# Designing a minibinder against an Ignavibacteriota histidine kinase

Target, a histidine kinase from Ignavibacteriota (possibly a single domain): MLLNTAEFQAGSYQPRFHQIDLDKDILNKLYKEQLQNAKQRGLELIYNCELNDSKILADEYSTIHIFANLIDNALNYTKKGKVEILLTKNEDGNVIVEIKDTGIGIAEEFLPNLFKPFAQEEQGYSRSFEGNGLGLALVKNYCDVNNALIEVESVKNVGSTFRIIFDKNNKIILN

Starting minibinder: MTPDELLDLARREVGLPDNGFVFVQEVDGERHPRLYEFRAARYLARRDPARFLALIEASAEARQ

Computed backbone of the complex, before any changes:
């Protein structure tokens, strides 16, 4: 993990695109790995897969890290309630992962800066996975590697939803 | 309106994005901000230009 992160920042990381099963190979595994963490925090962790076929063309390493970081962030910033992982698709057949929490939310005025490197808590809120402010910037870079789209909905003191959108054939941004 | 024209309009009316556009909808009197990262914004402008334009207009009015 640390070595691959250093390679990415130095511009030497080469993605390996192949067919992965987003449900079986990634999300279900991360869900199971995080159940004890959620239990220890007194939180409900829910995984809903609404797809029969969740295969996409993507780089497995960076895709794991997108969702590992988003799930960990959701658990870290939720004091009570739940974190929900939803796997579905839109009308175009693009595969969508939503990570929804009932946490502290992101201030509207901070949203434009959410993915900047070294973004820090300026009004009592932070979305960094690490104390150095690189967490969500890395998630954005990993989404870029996989040609995945990002949307974020958040209301302060209500919660946040991160939506990651994949084209099954890794072509969404080529259009 | 082309997707590029819509993106230019968003930059003028909502703000110049570093990583994306924040559009605000009011639902039942509550503000619901939504960040579309730049690639997601371009995708929406291409796939549903009427909705993208409506988001721009609603967000511009909601700023004061």
């Amino acid at each position: 993990m640390l070595l691959n992160t250093a390679e990415f920042q130095a511009g030497s990381y080469q993605p390996r695109f192949h067919q992965i099963d987003l449900d079986k190979d990634i999300l279900n595994k991360l869900y199971k790995e995080q159940l004890q963490n959620a239990k220890q925090r007194g939180l409900e962790l829910i995984y809903n897969c609404e797809l029969n076929d969740s295969k996409i063309l993507a780089d497995e390493y960076s895709t794991i890290h997108i969702f590992a970081n988003l799930i960990d962030n959701a658990l870290n910033y939720t004091k009570k309630g739940k974190v929900e992982i939803l796997l579905t698709k839109n009308e175009d057949g693009n595969v969508i992962v939503e990570i929804k929490d009932t946490g502290i939310g992101i201030a509207e005025e901070f949203l434009p800066n959410l993915f900047k490197p070294f973004a820090q808590e300026e009004q009592g809120y932070s979305r960094s996975f690490e104390g150095n402010g690189l967490g969500l910037a890395l998630v954005k870079n990993y989404c870029d590697v996989n040609n995945a789209l990002i949307e974020v909905e958040s209301v302060k003191n209500v919660g946040s939803t991160f939506r990651i959108i994949f084209d099954k054939n890794n072509k969404i941004i080529l259009n | 309106m082309t997707p590029d024209e819509l993106l230019d309009l968003a930059r003028r009316e909502v703000g110049l994005p570093d990583n994306g556009f924040v559009f605000v909808q009011e639902v039942d009197g509550e503000r619901h901000p939504r960040l579309y990262e730049f690639r997601a914004a371009r995708y929406l402008a291409r796939r549903d230009p009427a909705r993208f334009l409506a988001l721009i207009e609603a967000s511009a009015e909601a700023r004061q």

Every structure and outcome here is a computed prediction, not a measurement.

## The binder's second strand

Q: My colleague thinks L35Y/R39Y/A40Y binds more poorly than the parent sequence, the best design so far. Do the predictions agree?

A: Yes, predicted binding is far weaker, with no reliable pose. Binder L35 rests against target L114, F115 and V152, where tyrosine may be too bulky. R39Y removes the charge that pairs with target D144, and A40Y enlarges a residue grazing target L149. The parent sequence stays.

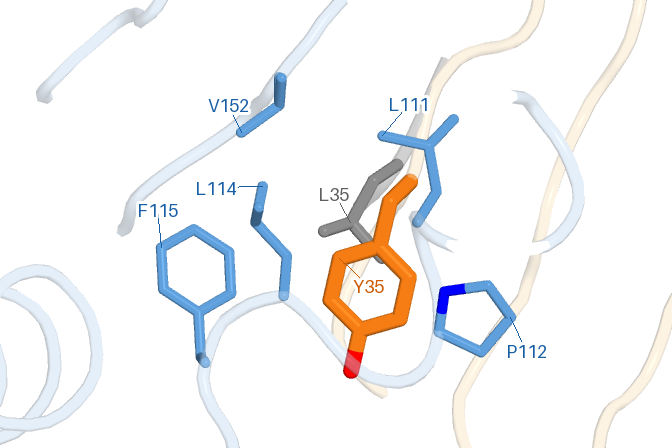
L35Y beside target L114, F115 and V152, with the old side chain gray, the new one orange and target residues blue. The close-ups each come from a single predicted structure, whose polar contacts are dashed; only those that persist from model to model count as bonds in the text.

Q: Does P17A/P33Y confer improved recognition of the target?

A: Yes, predicted recognition improves. Binder Y33 keeps proline's packing against target E108 and L111 and adds hydrogen bonds to E108 and the backbone of S154. Unlike proline, tyrosine has a backbone NH, which probably helps extend strand pairing. In the binder's loop, A17 now meets target P112 and D18 bonds to that residue's backbone. Salt bridges to target E108, K116 and E151 are lost, yet the pair wins, and both mutations enter the parent sequence.

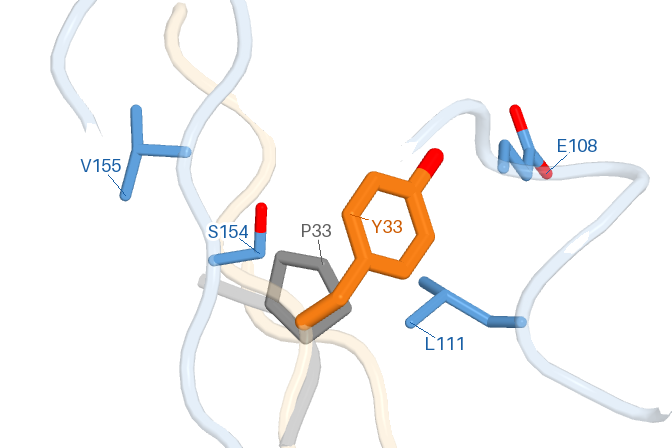
P33Y beside target E108, L111 and S154.

Q: Can Y33P/E37Q be regarded as beneficial for engaging the target?

A: No, it is predicted to be highly detrimental, leaving no dependable pose. Proline cannot make Y33's hydrogen bonds, and glutamine cannot make E37's salt bridge with target K140. The starting binder docked with P33, which casts suspicion on E37Q without isolating it.

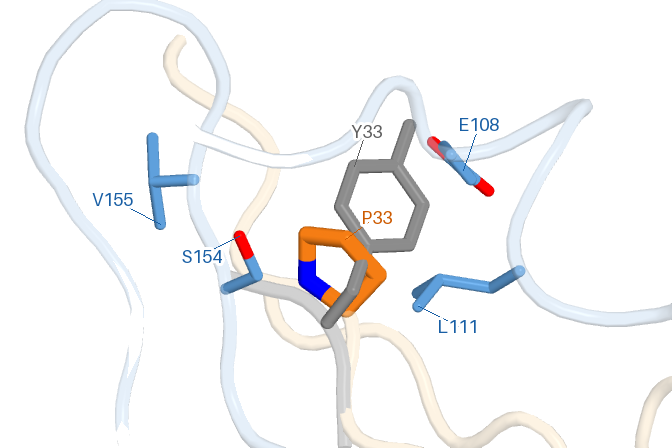
Y33P beside target E108, L111 and S154.

Q: Is my colleague right to expect L35K/R39L to bind more poorly than the parent sequence?

A: Yes, modelled binding falls sharply and placement becomes uncertain. K35 would bring a charge against hydrophobic target L114 and F115, probably at a cost. L39 cannot reproduce the arginine side chain's hydrogen bonding, here directed to target N147.

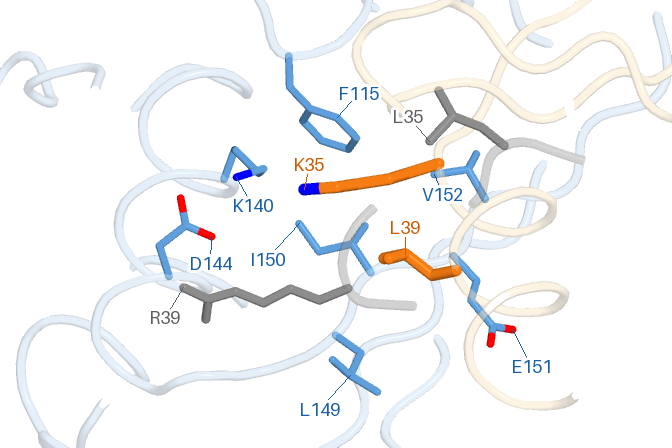
L35K/R39L laid onto the parent's pose, near target F115, D144 and L149.

Q: Does E30A/L35V/E37M improve recognition?

A: No, predicted recognition worsens greatly. Binder V35 keeps its backbone bond to target V152 but packs against L111 and V152 instead of L114 and F115. M37 still touches target K140 but loses the salt bridge and the backbone bond to I150, while A30 scarcely reaches target V155. Greasy contact may be a poor substitute for E37's polar interactions.

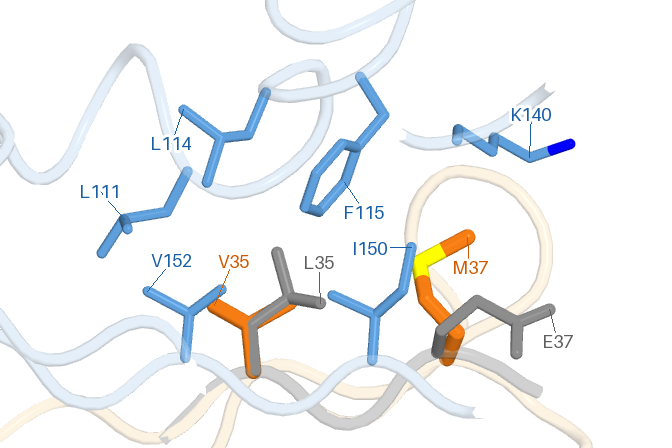
L35V/E37M among target L111, F115, K140, I150 and V152.

## The binder's loop and the flanks of the strand

Q: Is D18L/H32M/Y43I beneficial for engagement?

A: No, the prediction is much worse, and no clear docking emerges. Binder Y43 hydrogen-bonds to target N90, D92 and N94, which isoleucine's side chain cannot do. D18L puts a hydrophobic group by target K116, and H32M replaces the ring lying against target V155. Any of them could contribute.

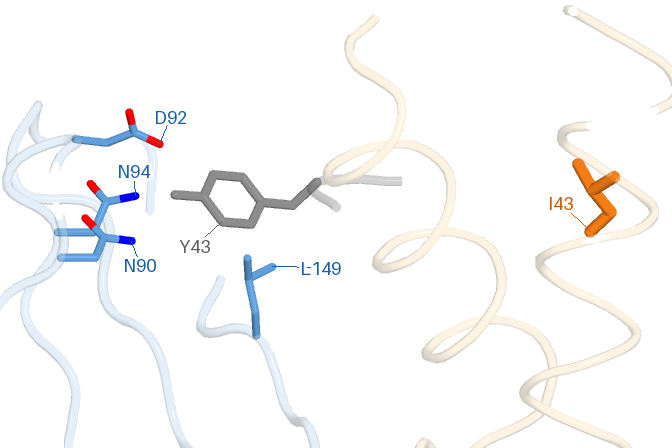
Y43I laid onto the parent's pose, near target N90, D92, N94 and L149.

Q: A colleague suspects that V22F/R31V/R34D weakens binding. What is your opinion?

A: Your colleague is right: the predicted loss is large, and the pose is unresolved. R34D turns a salt bridge with target E153 into likely repulsion. In the binder's first strand, F22 may crowd target L111, where valine fits. Binder R31 has little contact to lose.

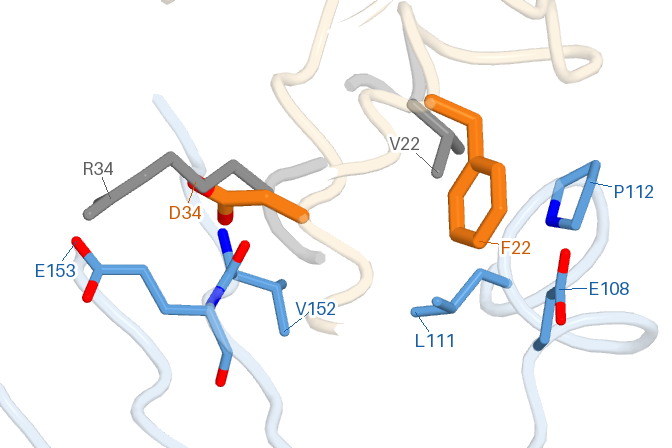
V22F/R34D laid onto the parent's pose, near target L111 and E153.

Q: Does R31I/A40F confer better recognition?

A: No, computed recognition is far poorer. Binder F40 gains packing against target L149, E151 and I165, but E37 loses its backbone bond to target I150. The ring may wedge the paired strands apart, so extra contact need not help. I31, like arginine, only brushes target S154 and V155.

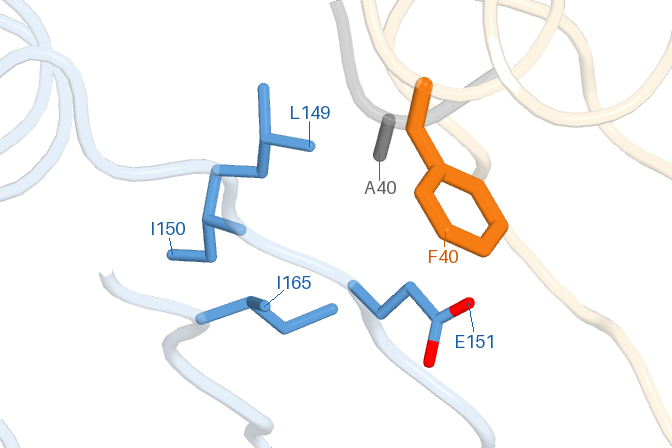
A40F beside target L149, I150, E151 and I165.

Q: Can D18A/Y36F/A40Q be considered beneficial?

A: No, it is predicted to be very harmful, with no trustworthy pose. Binder position 40 again grows, perhaps beyond the room available by target L149 and I150. Y36F removes a hydroxyl from the ring against target E151, and D18A shortens the side chain against target K116.

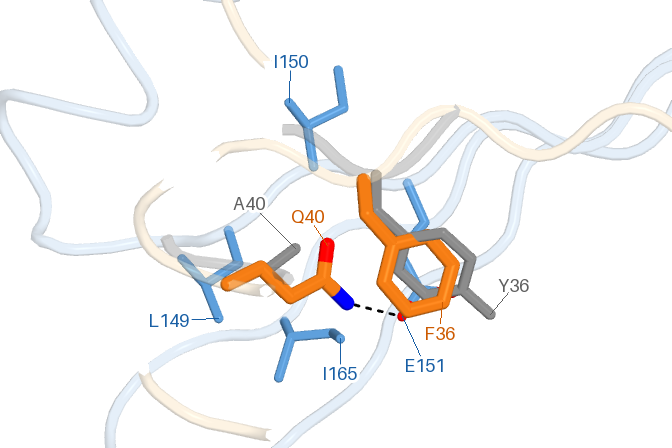
A40Q/Y36F near target L149, I150 and E151.

Q: Does A17Y/D18Y/R31W bind more poorly than the parent sequence, as my colleague believes?

A: Yes, far more poorly in the prediction, which finds no settled placement. Binder A17 and D18 lie close against target P112, and two tyrosines may not fit there. W31 adds bulk at the interface's edge.

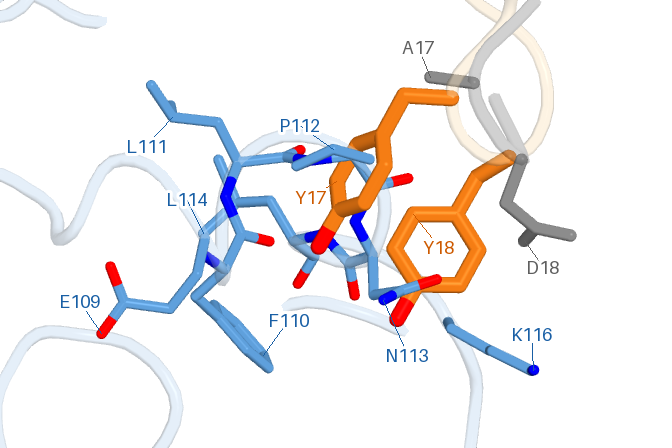
D18Y/A17Y laid onto the parent's pose, near target P112 and K116.

## The binder's second helix and nearby strands

Q: Does R31P/L44Y/E61R improve recognition of the target?

A: Yes, modelled recognition improves. Binder L44 makes no lasting contact, whereas Y44 packs against target E151 and hydrogen-bonds to it, a natural role for a long side chain ending in a hydroxyl. Binder R34 regains its salt bridge to E151, and L35 adds contact with target L111. P31 remains marginal and R61, in the third helix, stays off the target, so Y44 is the likeliest contributor, though it is not tested alone. All three join the parent sequence.

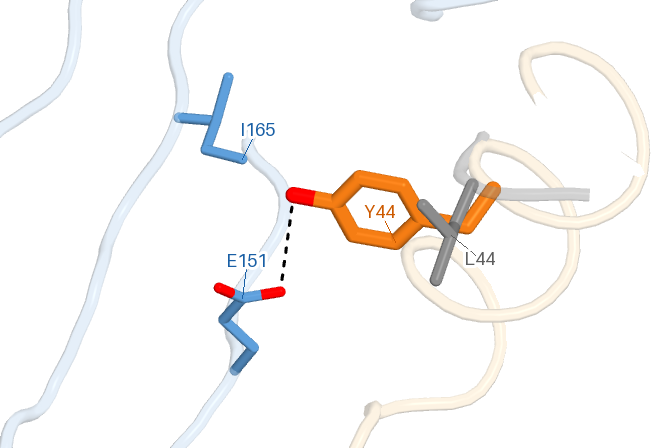
L44Y beside target E151 and I165.

Q: Can E30Q/R47K be regarded as beneficial?

A: No, it is predicted to be inconsequential. Binder K47 gives up arginine's salt bridges with target E91 and D92, while Q30 gains packing on target V155 and a hydrogen bond to the K156 backbone. These changes may offset each other. The parent sequence is retained.

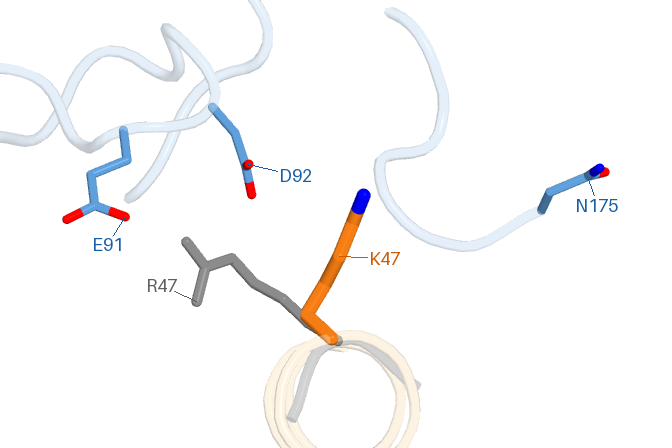
R47K beside target E91 and D92.

Q: My colleague expects V22I/L53R to bind more poorly. Is that so?

A: No, predicted binding is comparable. Binder I22 covers target L111 and P112 as valine does, and position 53 stays clear of the target. Binder L35 loses target L114 and F115, while the loop trades D18's backbone bond for a salt bridge to target K116 and hydrogen bonds from binder N19. Neither mutation is kept.

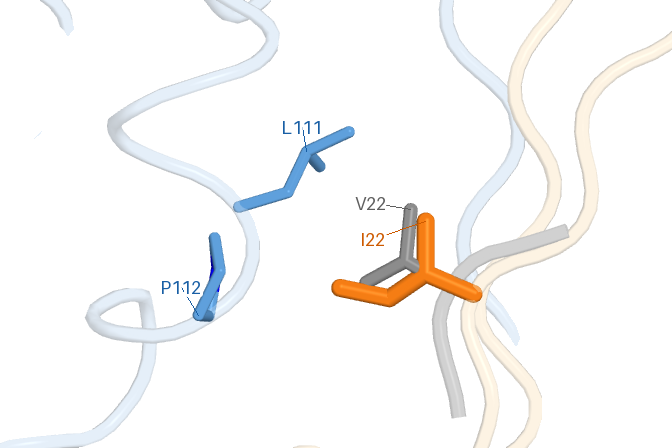
V22I beside target L111 and P112.

Q: Does E37V/R39V confer improved recognition?

A: No, predicted recognition deteriorates severely, without a credible pose. Binder E37 and R39 complement the opposite charges of target K140 and D144. Valines can make neither salt bridge, which plausibly explains the loss.

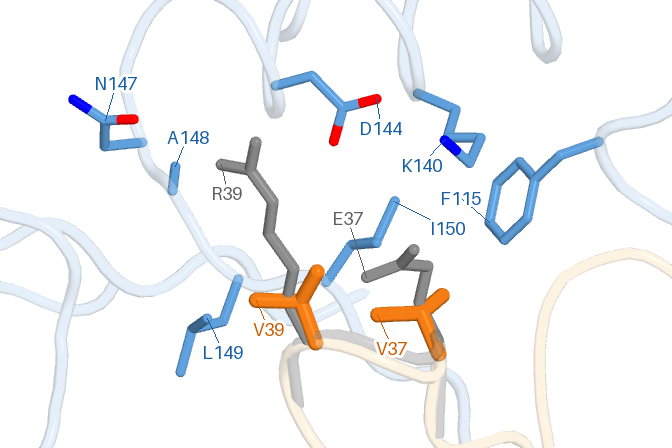
R39V/E37V laid onto the parent's pose, near target K140 and D144.

## Around target L111, P112 and E151

Q: Is G15E/E26V beneficial for engagement?

A: No, it is computed to be strongly detrimental. Neither original residue holds the target; E15 only skims target P112, and V26 stays away. Binder N19 loses target F115 and R34 loses its bridge to target E151, but the contacts do not readily explain so large a drop. The loop may need glycine's flexibility.

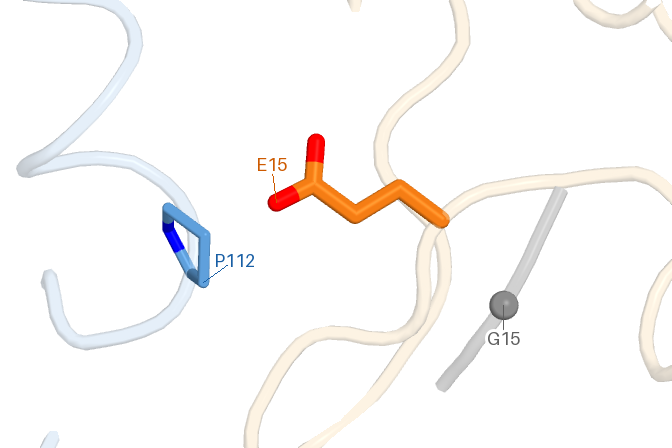
G15E beside target P112.

Q: Would you agree with my colleague that Y33P/Y44L binds more poorly than the parent sequence?

A: Yes, predicted binding is much weaker. Binder P33 still packs against target E108 and L111 but loses the hydrogen bonds to E108 and S154, and L44 loses touch with target E151. This double reversion supports the value of the tyrosines together, without apportioning it.

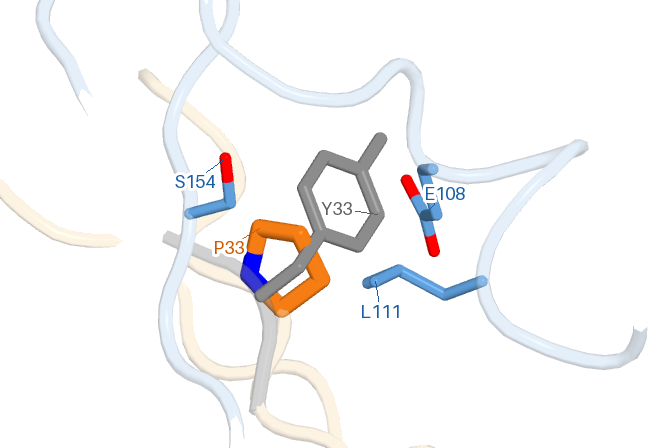
Y33P beside target E108, L111 and S154.

## What this target wants from a binder

The best design carries P17A/R31P/P33Y/L44Y/E61R and is predicted to bind far better than the starting binder.

Final sequence: MTPDELLDLARREVGLADNGFVFVQEVDGEPHYRLYEFRAARYYARRDPARFLALIEASARARQ

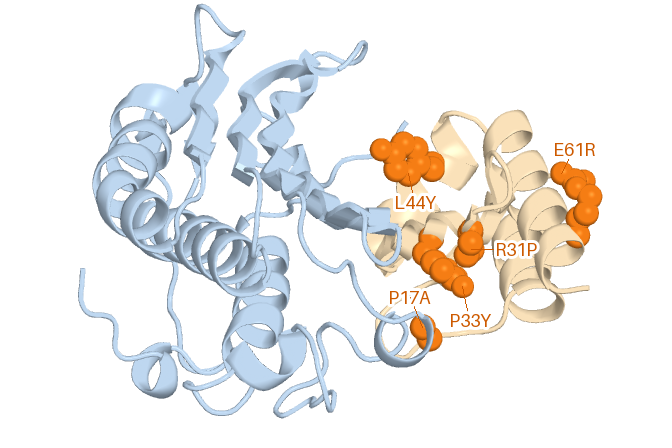
The final complex, with the target pale blue, the binder pale orange and side chains that differ from the start as orange spheres.

The predictions favor a binder strand whose backbone at positions 33, 35 and 37 pairs with target S154, V152 and I150. They favor moderately sized hydrophobic side chains near target L111: leucine at binder position 35, and valine or isoleucine at 22.

Around this core, they favor binder tyrosines that both pack and hydrogen-bond: Y33 at target E108, Y43 at target N90 and D92, and Y44 at target E151. They also favor complementary charges, with binder R34 facing target E151 and E153, E37 facing K140, and R39 facing D144. Binder R47's salt bridges appear more negotiable.

Judging from mutations made only in combination, the predictions disfavor enlarging binder A40, crowding the loop at 17 and 18, replacing G15 or L35, and removing or reversing the charges at 34, 37 and 39.